Engineer: What are we starting from, and how does it sit?

Analyst: The target is a virion structural protein from Rhodanobacteraceae. All structures and outcomes here come from comparing predictions, not from measurement.

Target: MSFAPFNVQPVADRIRAGVAGLRLVGLAADYAAVKSLRDFTPPSVYVVLAQETFEGNPPGHGQRGEQVRTAQRGTVAVGVVIVGRNYREQAGAQLSAGMNALIGQVRGVLSGWVPDVPGARPFELQRGDLLQYDDSTALWCDVWKTQTFIGAGAQ

Starting binder: RDRDRDRDRNKFFLLFLLFTALSELEDAEDEGEKEEAIEAAAKNIKDEVKEYGFKDYEGVDFEDFFRKYGYDLSKTPEELFDDLMDYKRRQ

Here is the predicted structure of the unmutated complex.
């Protein structure tokens, strides 16, 4: 157990190892630095910790000023931004077959996978949607849920 | 336009933040959970805007924004971003 935020590096490492042909697998700072669609390097993926939400512990008793031993289970939302070429063959909003295949490959390596992070549970896809696109580039985001724990545990 | 270009420069990370906030709001089961989700999402976005220096969004009341626009889960991230731009104009 640990008190640090959920470490997303193993998620990025899993994607990098399991999805061939990615030119870049980045983290939050890498994604935040991109200034226009033309500056992305498809195919690429960015892994960003979106949120942690923790459950309360059962009611307990502690004296004022005391640090009691506790453990809190948390739900972790991990965002996976997938950047692909979107060479559409017909006018319209439909993603290219190549972009759809890329999304499927990333989903294939993450679905049901248990990250090597303390307290993690199998990755479960919550939501996916298109963030933005133009005639050549599409940004897709999947939100994955897992769990984490914080606490000192038994000493 | 310069304003639109500056907005585009910051847009992708904002779109991610708005999209993930919608995911958390979707999980809310009652009015109490909705309130908690709104407060958490607004705080998260405010903190990230400050951390990454998205100056154009530092004055935005995201809590009020989500209360007014954030429960329409049929919206795309781009539509929600457009709502944010309209909200800012009304400030």
């Amino acid at each position: 157990m640990s008190f640090a935020p959920f470490n997303v590096q193993p998620v990025a490492d899993r994607i990098r190892a399991g999805v061939a042909g990615l030119r870049l697998v980045g983290l939050a700072a890498d994604y935040a630095a991109v200034k226009s669609l033309r500056d992305f390097t498809p195919p690429s993926v960015y892994v960003v910790l979106a949120q942690e939400t923790f459950e309360g512990n059962p009611p307990g008793h502690g004296q004022r000023g005391e640090q009691v031993r506790t453990a809190q289970r948390g739900t972790v939302a991990v965002g996976v931004v997938i950047v692909g070429r979107n060479y559409r063959e017909q006018a319209g909003a439909q993603l290219s077959a190549g972009m759809n295949a890329l999304i499927g490959q990333v989903r294939g390596v993450l679905s049901g996978w248990v990250p090597d992070v303390p307290g993690a549970r199998p990755f479960e896809l919550q939501r996916g949607d298109l963030l933005q696109y133009d005639d050549s580039t599409a940004l897709w985001c999947d939100v994955w849920k897992t769990q984490t724990f914080i606490g000192a545990g038994a000493q | 336009r310069d304003r639109d270009r500056d907005r585009d420069r910051n847009k992708f990370f904002l779109l991610f933040l708005l999209f993930t906030a919608l995911s958390e709001l979707e999980d809310a089961e009652d009015e109490g959970e909705k309130e908690e989700a709104i407060e958490a999402a607004a705080k998260n976005i405010k903190d990230e805007v400050k951390e990454y220096g998205f100056k154009d969004y530092e004055g935005v009341d995201f809590e009020d924004f989500f209360r007014k626009y954030g429960y329409d889960l049929s919206k795309t991230p781009e539509e929600l971003f457009d709502d944010l731009m309209d909200y800012k104009r009304r400030q």

The binder's first helix lies across the target's strands. Its F12, F13, F16 and F19 cover a largely hydrophobic surface, while its E24, E26 and D27 form salt bridges with target K145 and R127.

Engineer: For the first step, does mutating the binder with F12L+K34E damage binding?

Analyst: It doesn't; predicted binding improves, and both mutations carry forward. Leucine keeps the backbone hydrogen bond to target Y31 but trades packing against Y31 and L139 for V34. Binder position 34, in helix 2, makes no lasting contact either way, so leucine is the likelier cause, though it isn't isolated.

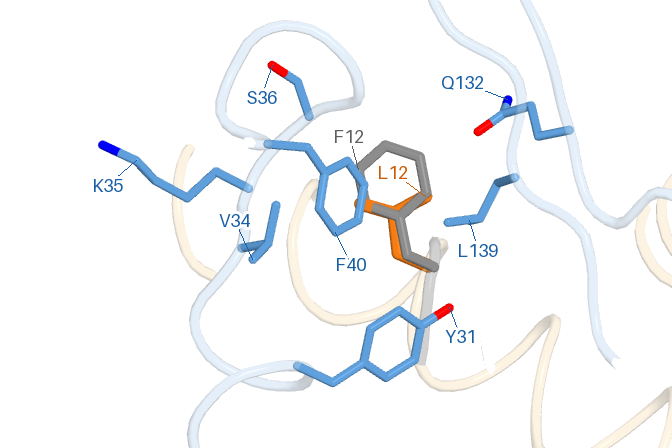
F12L near target Y31, V34 and F40, with the old side chain gray, the new orange and target residues blue. The close-ups each come from a single predicted structure, whose polar contacts are dashed; the discussion ignores those that don't recur across predictions.

Engineer: Rate L12Y+L22Y: helps, hurts, or neutral?

Analyst: It hurts predicted binding. Y12 reaches more of the target, including Q132 and the L37 backbone, but Y22, further along helix 1, loses leucine's contact with target R127. Extra contacts need not mean a better fit.

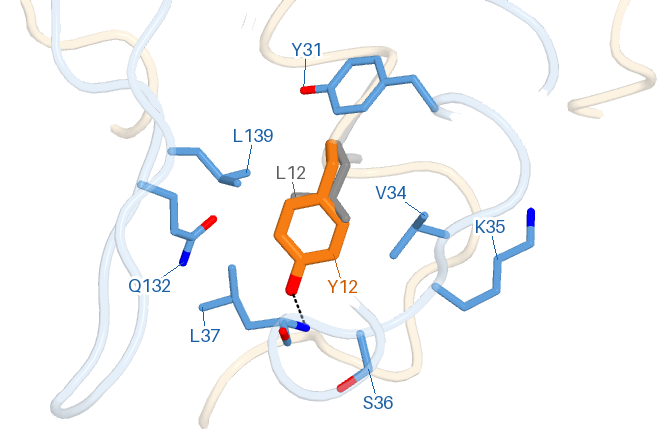
L12Y near target Y31, L37 and Q132.

Engineer: Is A40G+Y52W favourable or unfavourable?

Analyst: Strongly unfavourable, as modelled. In helix 2, A40 grazes target Q51 and Y52 rests against target A32. The variant has no reliable placement, so its contacts are unknown. Glycine may loosen the helix, or tryptophan may crowd the site.

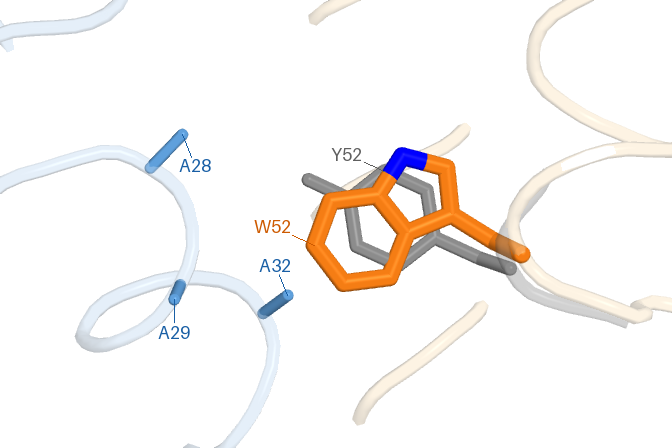
Y52W overlaid on the earlier pose, near target A28, A29 and A32.

Engineer: Does F19L+E24F damage binding?

Analyst: It does; predicted binding suffers greatly. The mutations remove a ring lying over target L131, C141 and V143 and an acid paired with target K145. Without a dependable pose, neither can be singled out.

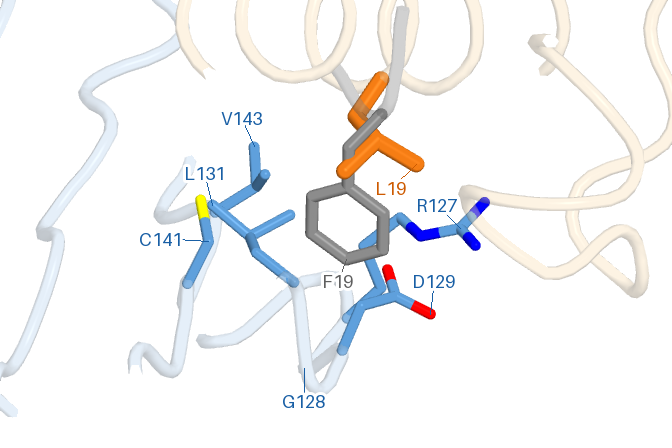
F19L near target L131, C141 and V143.

Engineer: How do you rate S23D+E26Y+L73Y+P77Y?

Analyst: It hurts badly in the prediction. Beforehand, S23 hydrogen-bonds to target Q126, E26 and the backbone of loop residue L73 engage target R127, and P77 in helix 4 meets target L131. The new arrangement is uncertain, but the tyrosines may be too bulky here.

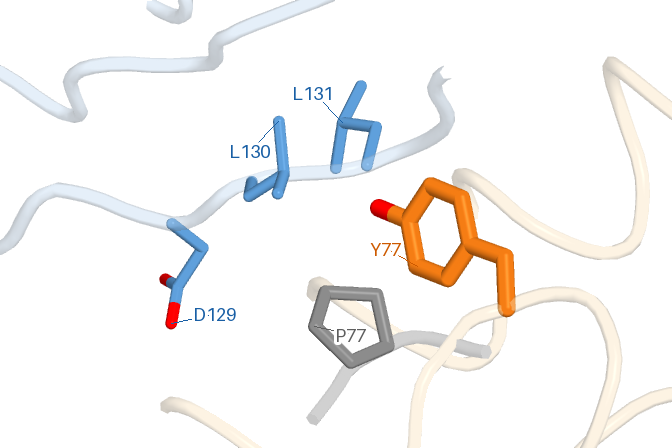
P77Y near target D129, L130 and L131.

Engineer: State whether L12V+F16Y is favourable.

Analyst: It is predicted to be very unfavourable, with no settled pose. F16 nestles among target Y31, V48, G79 and V81, where an added hydroxyl could be buried without a partner. Valine also shortens the reach of binder position 12.

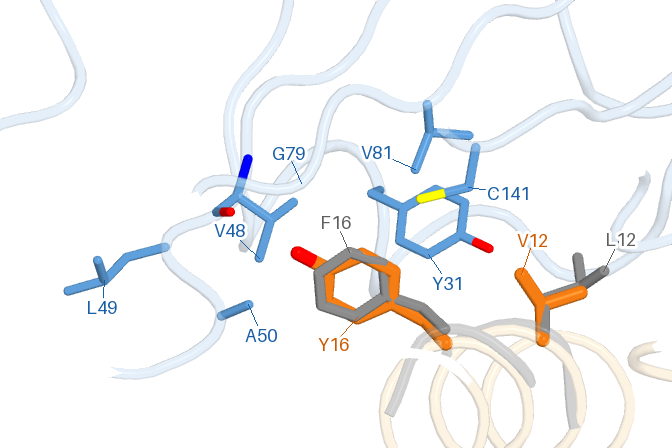
L12V+F16Y overlaid on the earlier pose, near target Y31, V48 and V81.

Engineer: Assess whether D8Y+R9Y damages binding.

Analyst: It does, severely, in the model. These early helix 1 residues only brush the target around K35, and the variant cannot be placed reliably, so contacts don't explain the drop.

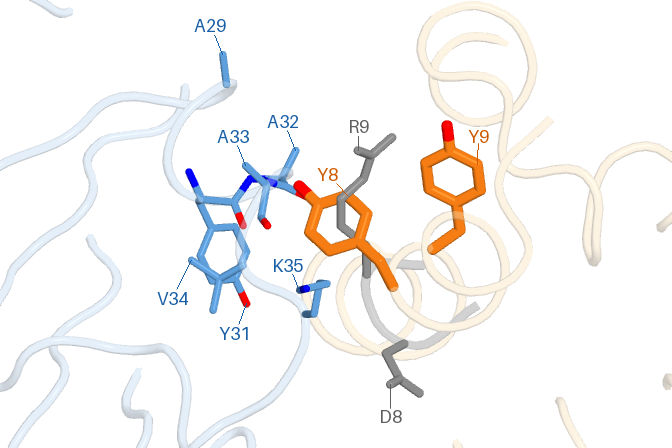
D8Y+R9Y overlaid on the earlier pose, near target A32, V34 and K35.

Engineer: Does L12K+E24D+A41G+E78D help or hurt?

Analyst: It hurts predicted binding greatly, leaving the pose unresolved. Lysine would put charge beside target L37 and F40, and D24 may fall short of target K145. Binder A41 and E78 have only marginal contacts to lose.

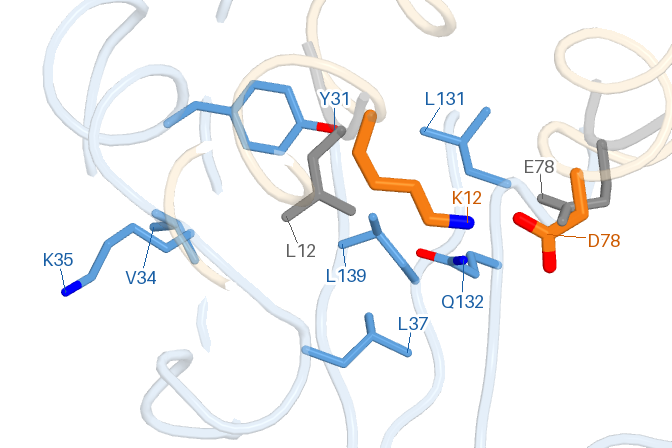
L12K+E78D overlaid on the earlier pose, near target L37, L131 and Q132.

Engineer: Is R5I+T20W favourable?

Analyst: Highly unfavourable, as computed, with no trustworthy placement. R5 has no steady partner, but T20 sits against target A50, where tryptophan plausibly lacks room.

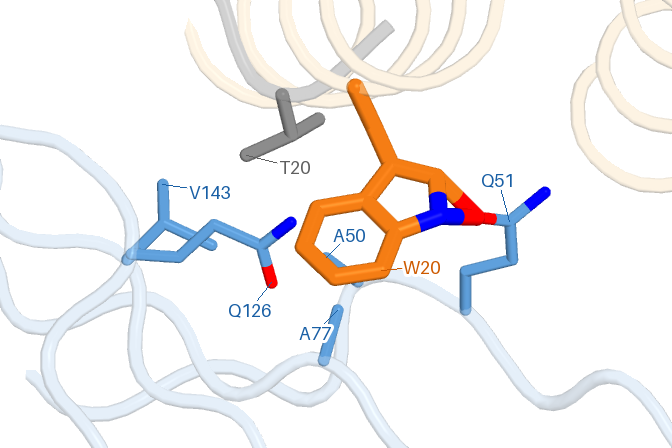
T20W near target A50, Q51 and V143.

Engineer: Does D8Y+F19I+L22M+E26D damage binding?

Analyst: Yes, predicted binding falls sharply. Binder F19, L22 and E26 all touch target R127, so reshaping them together may disturb that patch, though no clear pose shows it. D8Y also appears in an earlier losing step.

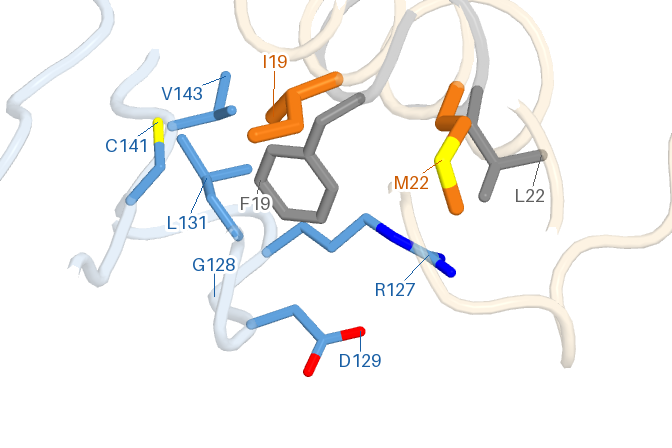
F19I+L22M overlaid on the earlier pose, near target R127, L131 and V143.

Engineer: Rate L12I+F19L+E24F+N44R.

Analyst: It hurts heavily in the model. It repeats F19L+E24F, changes the branching at binder position 12, and replaces N44, which hydrogen-bonds from helix 2 to the backbone of target A50. The additions don't restore a credible pose.

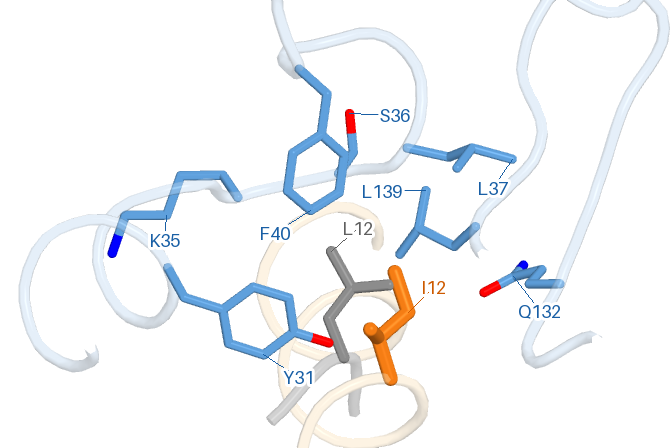
L12I near target Y31, L37 and F40.

Engineer: Is L15M+A41E+N44L+K75Y favourable or unfavourable?

Analyst: Very unfavourable, by prediction, and the placement is unclear. L15 originally leans on target Q132, while binder A41 and K75 are peripheral. A leucine side chain cannot reproduce N44's hydrogen bond, which may contribute.

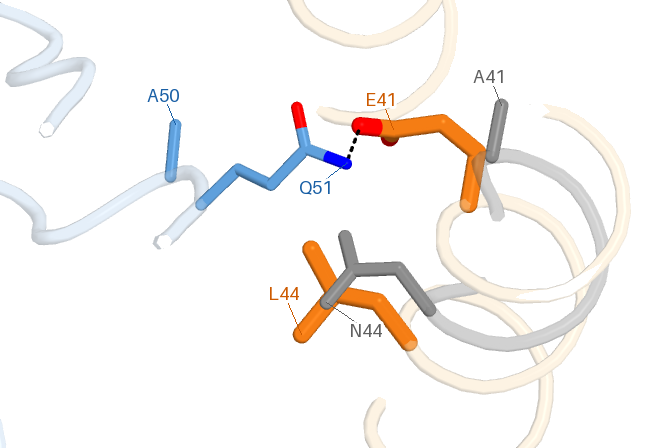
A41E+N44L near target A50 and Q51.

Engineer: Does F19A+T20V+S23A+E48W damage binding?

Analyst: It doesn't; predicted binding improves greatly, making this the best design so far. In helix 2, E48 has no steady contact, whereas W48 lies against target A28 and V48 and hydrogen-bonds to the A50 backbone. V20 stays on target A50. A23 gives up serine's side-chain hydrogen bond to target Q126, keeps the backbone one, and gains packing against Q126 and V143.

Binder A40 and K75 gain backbone hydrogen bonds to target Q51 and R127. Meanwhile A19 surrenders most of the ring's packing, and E24 loses its salt bridge to target K145, so neither contact is indispensable. Smaller helix 1 residues may let the binder settle differently while tryptophan anchors helix 2, but no mutation is tested alone.

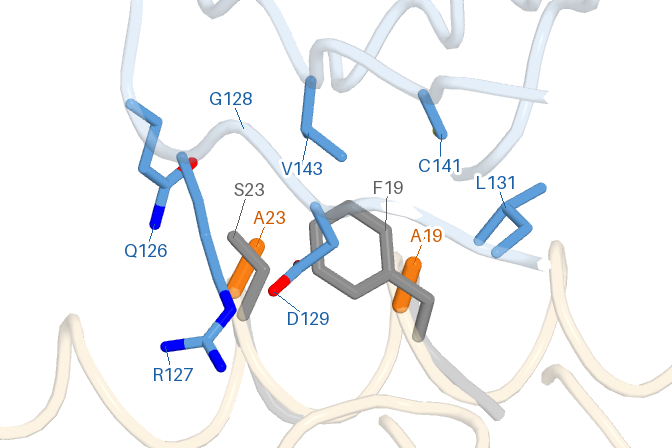
F19A+S23A near target Q126, R127 and V143.

Engineer: On that design, does V20I+L22P+A23G+Y52R help or hurt?

Analyst: It hurts predicted binding badly, with no convincing pose. Proline and glycine probably destabilise helix 1 where it meets target Q126 and R127, and arginine replaces the ring beside target A32.

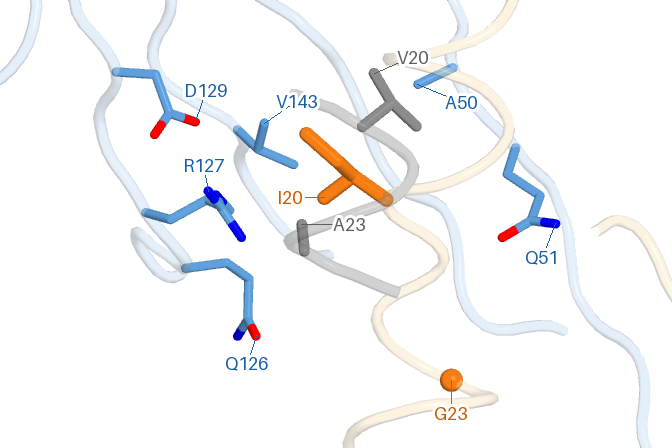
V20I+A23G near target A50, Q126 and V143.

Engineer: State whether D8F+V20L+D27H+E78H is favourable.

Analyst: Strongly unfavourable, as predicted. F8 gains packing around target L37, L20 reaches target V143, and H78 hydrogen-bonds to the backbone of target L131. However, D27's salt bridge to target K145 disappears, and binder L12, L15 and F16 lose contact with target S36, Q132 and A50, respectively. The larger L20 may be nudging the helix out of place.

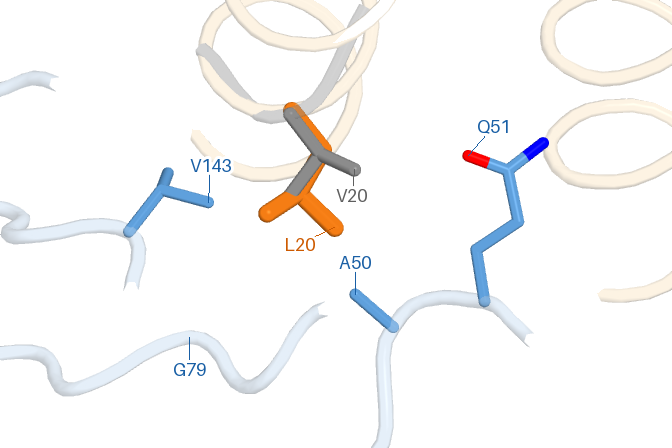
V20L near target A50, G79 and V143.

Engineer: Which design is best overall?

Analyst: The one carrying F12L+K34E and F19A+T20V+S23A+E48W. It is predicted to bind far better than the start, with a confidently modelled interface.

Final binder: RDRDRDRDRNKLFLLFLLAVALAELEDAEDEGEEEEAIEAAAKNIKDWVKEYGFKDYEGVDFEDFFRKYGYDLSKTPEELFDDLMDYKRRQ

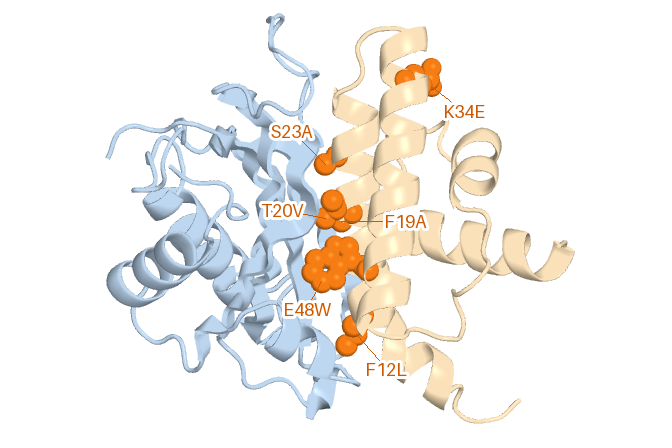
The final complex, with the target pale blue, the binder pale orange and side chains that differ from the start as orange spheres.

Engineer: What does this target want from a binder?

Analyst: The predictions favour a hydrophobic face on helix 1: leucine at 12, phenylalanines at 13 and 16 against target Y31, and compact residues at 19, 20 and 23. These come with a helix 2 tryptophan at 48 and a hydrogen-bonding asparagine at 44. Around them, binder L22 and E26 meet target R127, and binder D27 pairs with target K145.

Because the mutations come in groups, the cautions are inferences: avoid anything larger than valine at binder position 20, polar groups at 12 or 16, proline or glycine within the contacting helices, and giving up the acids at 26 and 27.